Designing a nanobody against the Rieske domain of YhfW

This site mixes exposed hydrophobic side chains with acidic ones. A binder must cover the greasy surface without stranding nearby charges away from water or a partner. The target is the Rieske domain of YhfW, a putative 2Fe-2S protein from Bacillus subtilis. All structures and outcomes here come from computation rather than experiment.

Target sequence: KPDVQFEDISPGEGKAVTINGRRAGAFRDETGCLHLVDTTCTHLGCEVEWNDSEHTWDCPCHGSRFKPSGEVVEGPAIKPLKQIDLD

Starting nanobody: QVQLVESGGGVVQPGRSLRLSCAASGSTSGIKYMGWYRQAPGKQRELVASIYVRRGRTNYADSVKGRFTISRDNSKNTMYLQMNSLKPEDTAVYYCYAISKRRLTDGSYRYTDYWGQGTQVTVSS

Predicted complex (target, then binder):
């Protein structure tokens, strides 16, 4: 899989990407900053998907929803998405 | 704040080599990812090569694999692009790109990207 092209992520856009071989989600906020999260749902490990209408990462398995930076909005997940460290 | 300054562009004949440099200055300790983009007239900007600072993993566009090598000198905060076997289709403005990690007071972090001004590479007989 090709590694992420960070430039391709516009302000207000979230996108499922690959970062250094790992599945991830990237969101660029309106100030231009990137928020990088692991897309593994913290409930049971399904891959979350970007919801462009609500600006959330949504788990299709059991309905957990997360803010762009990974904080839980709606369970059954109770822990935030892990942040991707580019170290 | 990070400033990126490219150098090493020029006009060369096909088959020759050039080495681009990108010097980073300012708050450089947070830089975690660097890359080279290029933009030819009338085309969209494209990623040429990238490097993850700590682990050193590199990525290349298919069109430059085997000909271009990205590298970094941590002691000088300088990234390089060695461009061998240059072709007319490599003609473009080449831009340095970097992503810096910023830690927030709550322990989370964000990433800010930075662009250089670009350096022209022209491959022509």

Numbering is sequential along each chain, not by an antibody scheme. Substitutions are always in the binder, and each variant is built on and compared with the best design so far, the incumbent.

We begin with Y52D/Y97F/S108G/R110E. In CDR2, Y52 lies against target D3, I19 and N20; in CDR3, Y97 touches target F6, S108 grazes Q83, and R110 hydrogen-bonds to H35. Benchmarked against the incumbent, this variant ranks lower for predicted binding. D52 keeps only a hydrogen bond to N20, F97 loses steady contact, and E110 sits near target D29. Lost packing and repulsion between acids are both plausible causes.

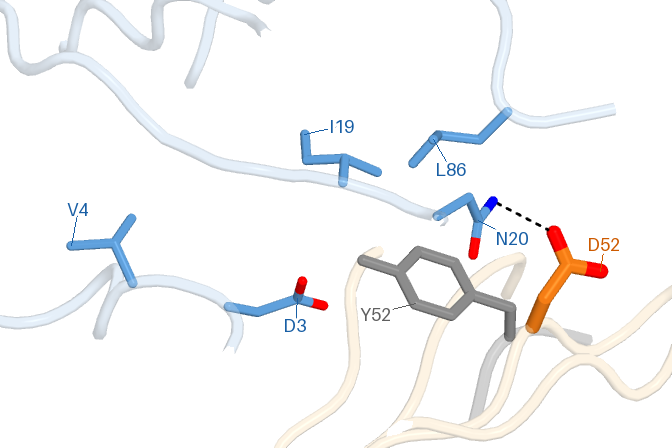
Y52D is shown with target D3, I19 and N20, with the old side chain gray, the new one orange and target residues blue. Throughout, dashed lines are the polar contacts of just the one model drawn; the description keeps to bonds found in a majority of the models.

In Y33W/D113I, the CDR1 tyrosine being replaced rests on target F6, and the CDR3 aspartate forms a salt bridge with target R28. Per the model, the pair probably lowers affinity sharply. No reliable bound arrangement emerges, so we can only infer a cause: isoleucine cannot pair with R28, and tryptophan may be too large beside F6.

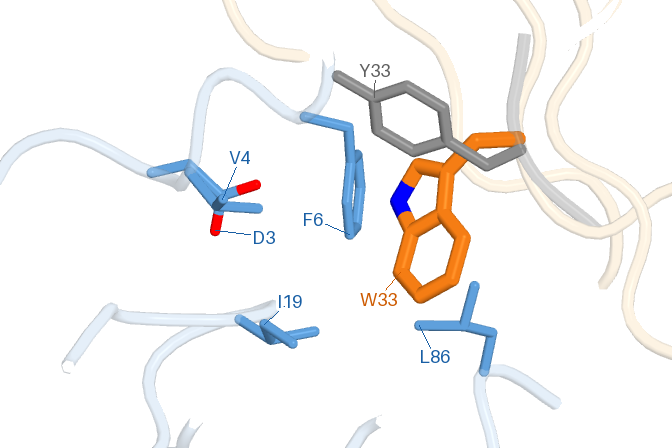
Y33W, laid onto the incumbent's pose, is shown near target V4, F6 and L86.

R54H/N59R alters CDR2, where R54 contacts target D87 and hydrogen-bonds to its backbone, and N59 touches target D3. Judged against the incumbent, it confers essentially no change in predicted binding, and is not kept. H54 and R59 touch the same partners, but neither forms a salt bridge, and binder Y52 loses D3. Placing an arginine near an acid does not guarantee an ion pair.

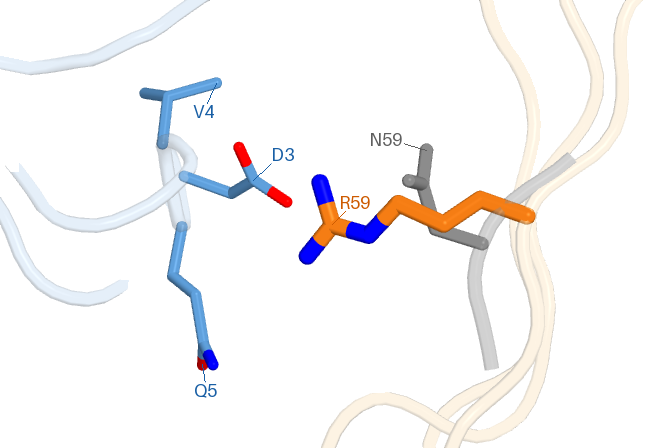
N59R is shown with target D3, V4 and Q5.

Next comes R57Y/I99F. R57 in CDR2 hydrogen-bonds to the backbone of target N20, and I99 in CDR3 touches target F6. With these substitutions in place, the binder is predicted to underperform the incumbent badly. Y57 still touches N20 but loses the hydrogen bond, while F99 reaches F6, L34, L36 and L86. More contact need not mean a better fit, and the rigid ring may crowd this patch.

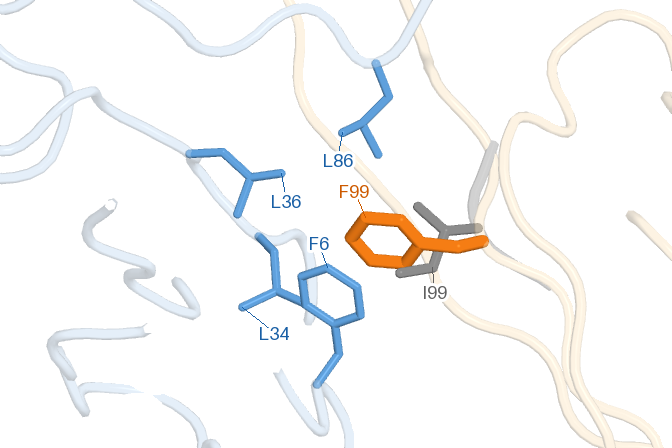
I99F is shown among target F6, L34, L36 and L86.

Y109V/Y111N replaces two CDR3 rings. Y109 lies along target Q83 and D85. Y111 covers target L36 and L86, pairs backbones with L34, and hydrogen-bonds to the backbone of I84 and L86. The predicted binding outcome, with the incumbent as the point of comparison, is a loss. V109 makes no lasting contact, and N111 holds only L34. The smaller side chains probably leave too much surface uncovered.

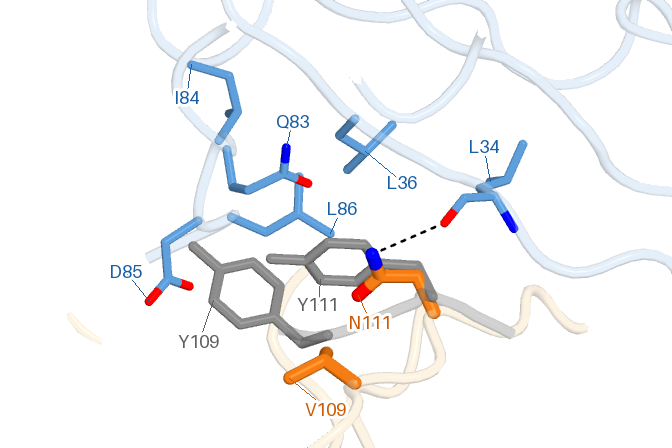
Y111N and Y109V are shown with target L34, L36, Q83, D85 and L86.

In N59K/T112R, the starting asparagine touches target D3, and the CDR3 threonine only brushes target C33. Benchmarked against the incumbent, the variant ranks higher for predicted binding and takes its place. K59 forms a salt bridge with D3, and R112 hydrogen-bonds to the backbone of target T31, although binder Y52 loses D3. Both longer side chains find polar partners, and either could account for the gain.

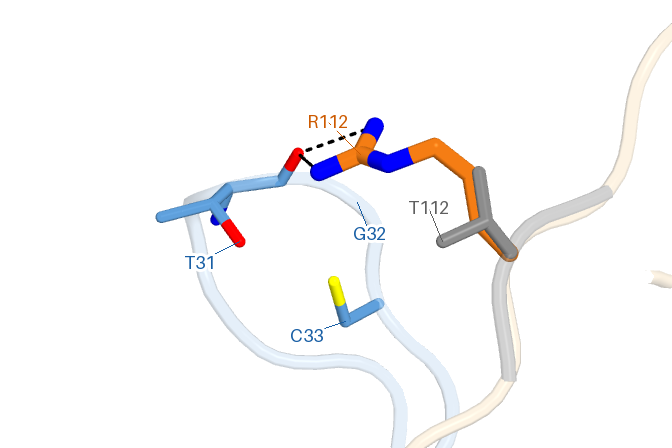
T112R is shown with target T31, G32 and C33.

R54F/Y111R removes an arginine that touches target D87 and the tyrosine covering target L36 and L86. Per the model, this probably lowers affinity a great deal, and the binder finds no dependable placement. A charge at 111 would be costly to bury among leucines, though F54 may contribute too.

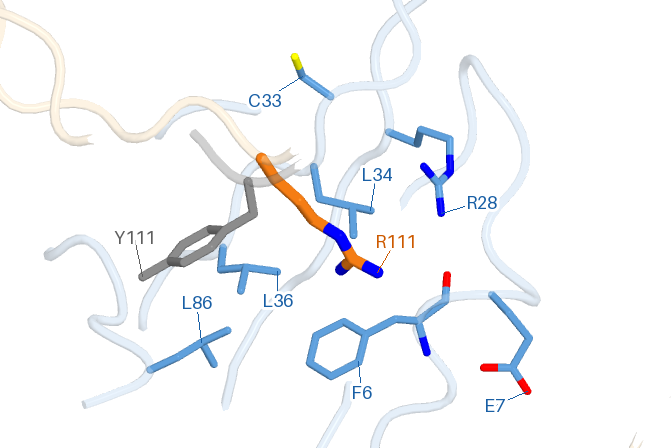
Y111R, laid onto the incumbent's pose, is shown near target L34, L36 and L86.

Y33M/R54E/Y97I/D113R changes both tyrosines on target F6, the arginine beside target D87, and the aspartate paired with target R28. Judged against the incumbent, it confers greatly diminished predicted binding. The bound geometry is uncertain. In the old arrangement, E54 and R113 would each face a like charge while F6 lost its aromatic neighbors, so several explanations compete.

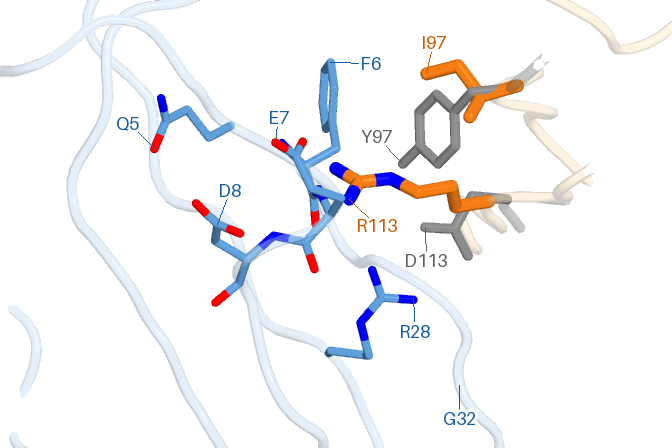
D113R and Y97I, laid onto the incumbent's pose, are shown near target F6, E7 and R28.

Now consider R57V/K59N/I99L/Y109F. R57 touches target N20, K59 pairs with D3, I99 touches F6, and Y109 lies along Q83, I84 and D85. With these in place, the binder is predicted to outbind the incumbent, and all four are carried forward. V57, L99 and F109 keep their predecessors' contacts. N59 gives up the salt bridge, but binder Y52 regains D3 and framework L47 regains target Q5. A better overall fit may explain the gain, and the K59 salt bridge appears dispensable.

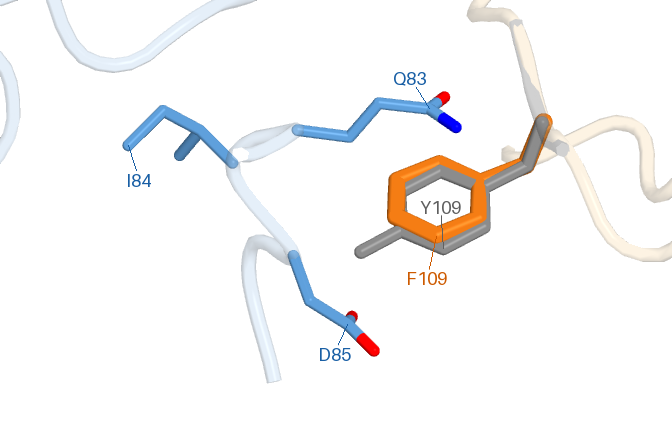
Y109F is shown with target Q83, I84 and D85.

In Y33T/R55K/R110K/D113G, the outgoing Y33 touches target F6, R55 in CDR2 skims N20 and D87, R110 hydrogen-bonds to H35, and D113 pairs with R28. The computed binding outcome against the incumbent is a large loss. T33 and G113 make no consistent contact, K110 touches H35 without the hydrogen bond, and binder Y97 shifts from F6 to E7. Uncovering F6 and abandoning R28 are the likeliest costs.

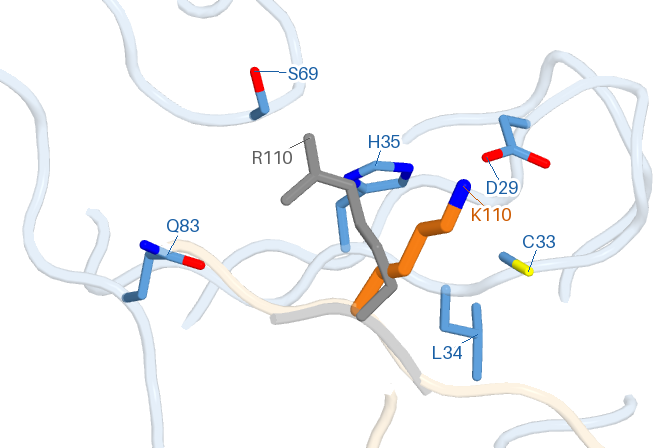
R110K is shown with target D29, C33 and H35.

K32N/Y97G changes a CDR1 lysine that touches target L86 and pairs with D87, along with a tyrosine on target F6. Benchmarked against the incumbent, it ranks lower for predicted binding. N32 trades the salt bridge for a hydrogen bond, G97 has no side chain to offer, and binder Y33 moves from F6 to L86. Framework R45 gains a salt bridge with target E7, which apparently does not compensate.

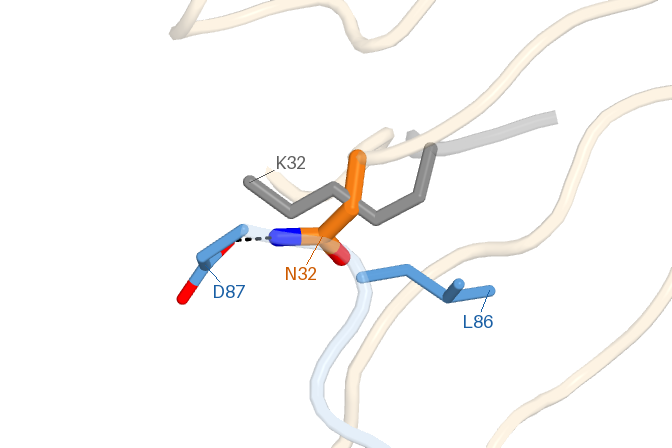
K32N is shown with target L86 and D87.

Y33T/R54W again replaces the CDR1 ring on target F6, this time with the arginine that hydrogen-bonds to the backbone of target D87. Per the model, affinity probably falls steeply. T33 only grazes L86, W54 touches D87 without the hydrogen bond, and binder Y97 also loses F6. Both T33 variants disengage Y97 from F6, suggesting that the two tyrosines work together.

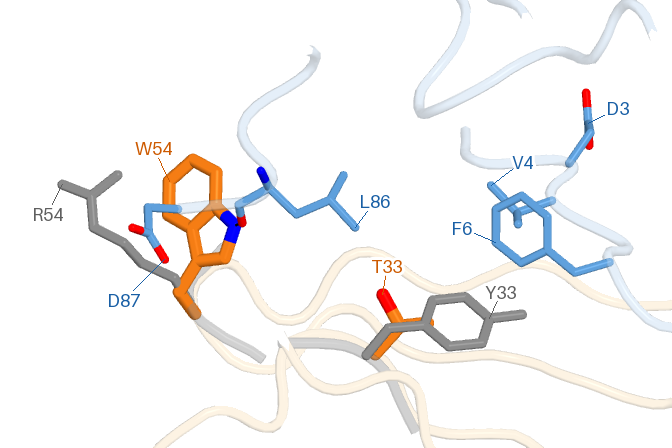
Y33T and R54W are shown with target F6, L86 and D87.

In Y33L/R110E/Y111F/R112G, the original residues contact target F6, H35, the L36 and L86 pair, and the T31 backbone, respectively. Judged against the incumbent, the set confers diminished predicted binding. L33 touches V4 instead of F6, E110 again approaches target D29, and G112 loses T31. F111 still covers the leucines but lacks tyrosine's hydrogen bonds to I84 and L86. The contacts cannot tell us which change matters most.

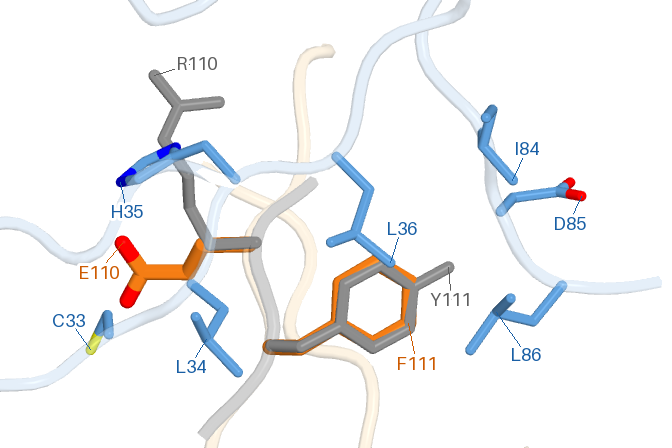
Y111F and R110E are shown with target L34, H35, L36 and L86.

L99F/R102Q alters CDR3, where L99 touches target F6 and R102 only skims target C33. With this pair in place, the binder is predicted to fall far short of the incumbent. Q102 remains peripheral, while F99 again reaches F6, L34, L36 and L86. Both F99 variants fare very poorly with different accompanying substitutions, which strengthens the inference that the ring is too bulky.

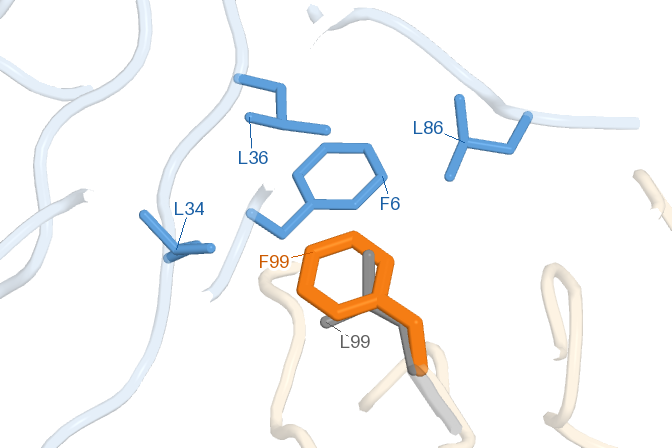
L99F is shown among target F6, L34, L36 and L86.

R102E/Y111F changes the arginine skimming target C33 and the tyrosine that covers target L36 and L86 while hydrogen-bonding to nearby backbone. The predicted binding outcome against the incumbent is a gain, and both substitutions are kept. F111 retains the leucines and the backbone pairing with L34, and adds D85. Binder R54 gains a salt bridge with D87, and L99 reaches L34. The tyrosine hydroxyl thus seems unnecessary, and the earlier F111 variant probably suffered from its other substitutions. E102 remains marginal, so its contacts do not explain any part it plays.

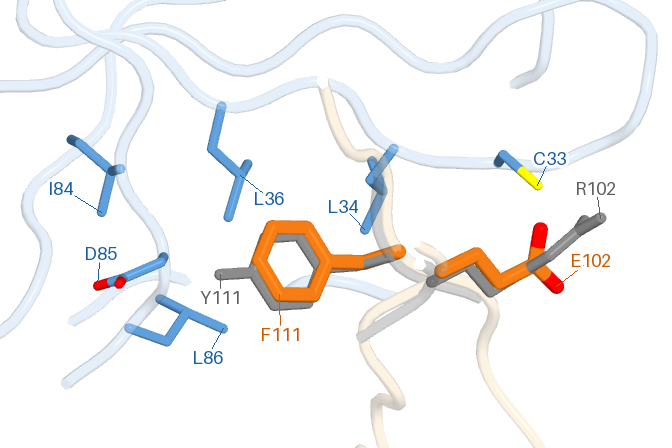
Y111F and R102E are shown with target C33, L34, L36, D85 and L86.

Y52K/F109Q replaces the ring against target D3, I19 and N20 and the ring along target Q83, I84 and D85. Benchmarked against the incumbent, it ranks far lower for predicted binding. K52 touches L86 instead of pairing with D3, Q109 keeps only D85, and binder Y33 loses F6. Flexible polar side chains probably cannot replace the broad faces of these rings.

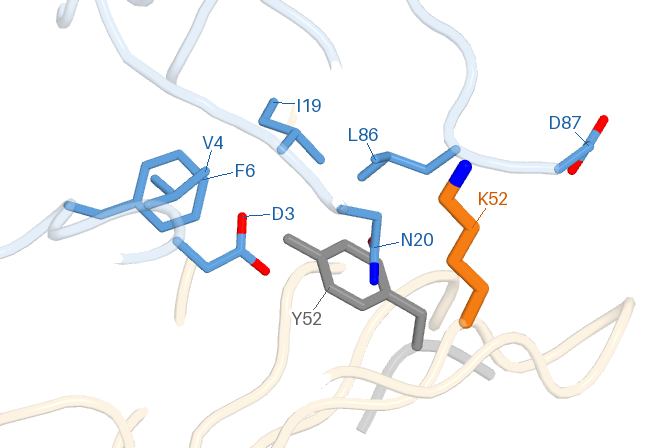
Y52K is shown with target D3, I19, N20 and L86.

The best design overall carries R57V/I99L/R102E/Y109F/Y111F/T112R. It has a confidently modelled interface and is predicted to bind far better than the start.

Final nanobody: QVQLVESGGGVVQPGRSLRLSCAASGSTSGIKYMGWYRQAPGKQRELVASIYVRRGVTNYADSVKGRFTISRDNSKNTMYLQMNSLKPEDTAVYYCYALSKERLTDGSFRFRDYWGQGTQVTVSS

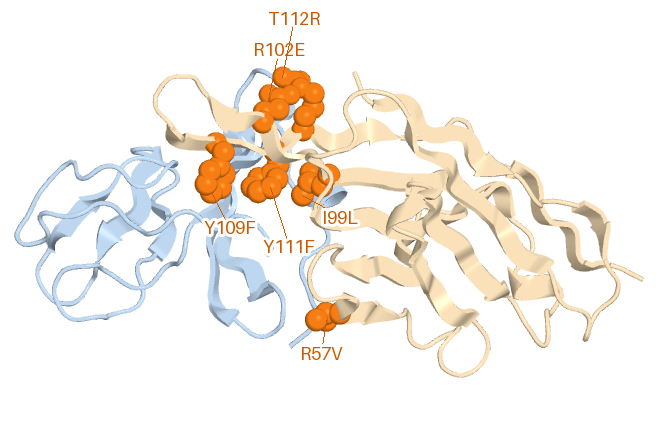
The final complex is shown with the target pale blue, the binder pale orange, and side chains that differ from the start as orange spheres.

What does this target want? Because substitutions came in groups, preferences at single positions remain inferences. The predictions favor covering target F6, L34, L36 and L86 with well-fitted side chains: tyrosines at binder 33 and 97, leucine at 99, and an aromatic ring at 111, where the backbone also pairs with L34. They favor rings on the flanks too, with Y52 against target D3, I19 and N20, and F109 along Q83 to D85.

Around this core, the predictions favor complementary charges: binder K32 and R54 with target D87, K101 with D85, R110 with D29, and D113 with R28, although position 113 never changes without position 33. Binder R112 adds a hydrogen bond to the target T31 backbone. The predictions disfavor phenylalanine at 99, an acid at 110, loss of the acid at 113, and small or charged replacements for the interface rings.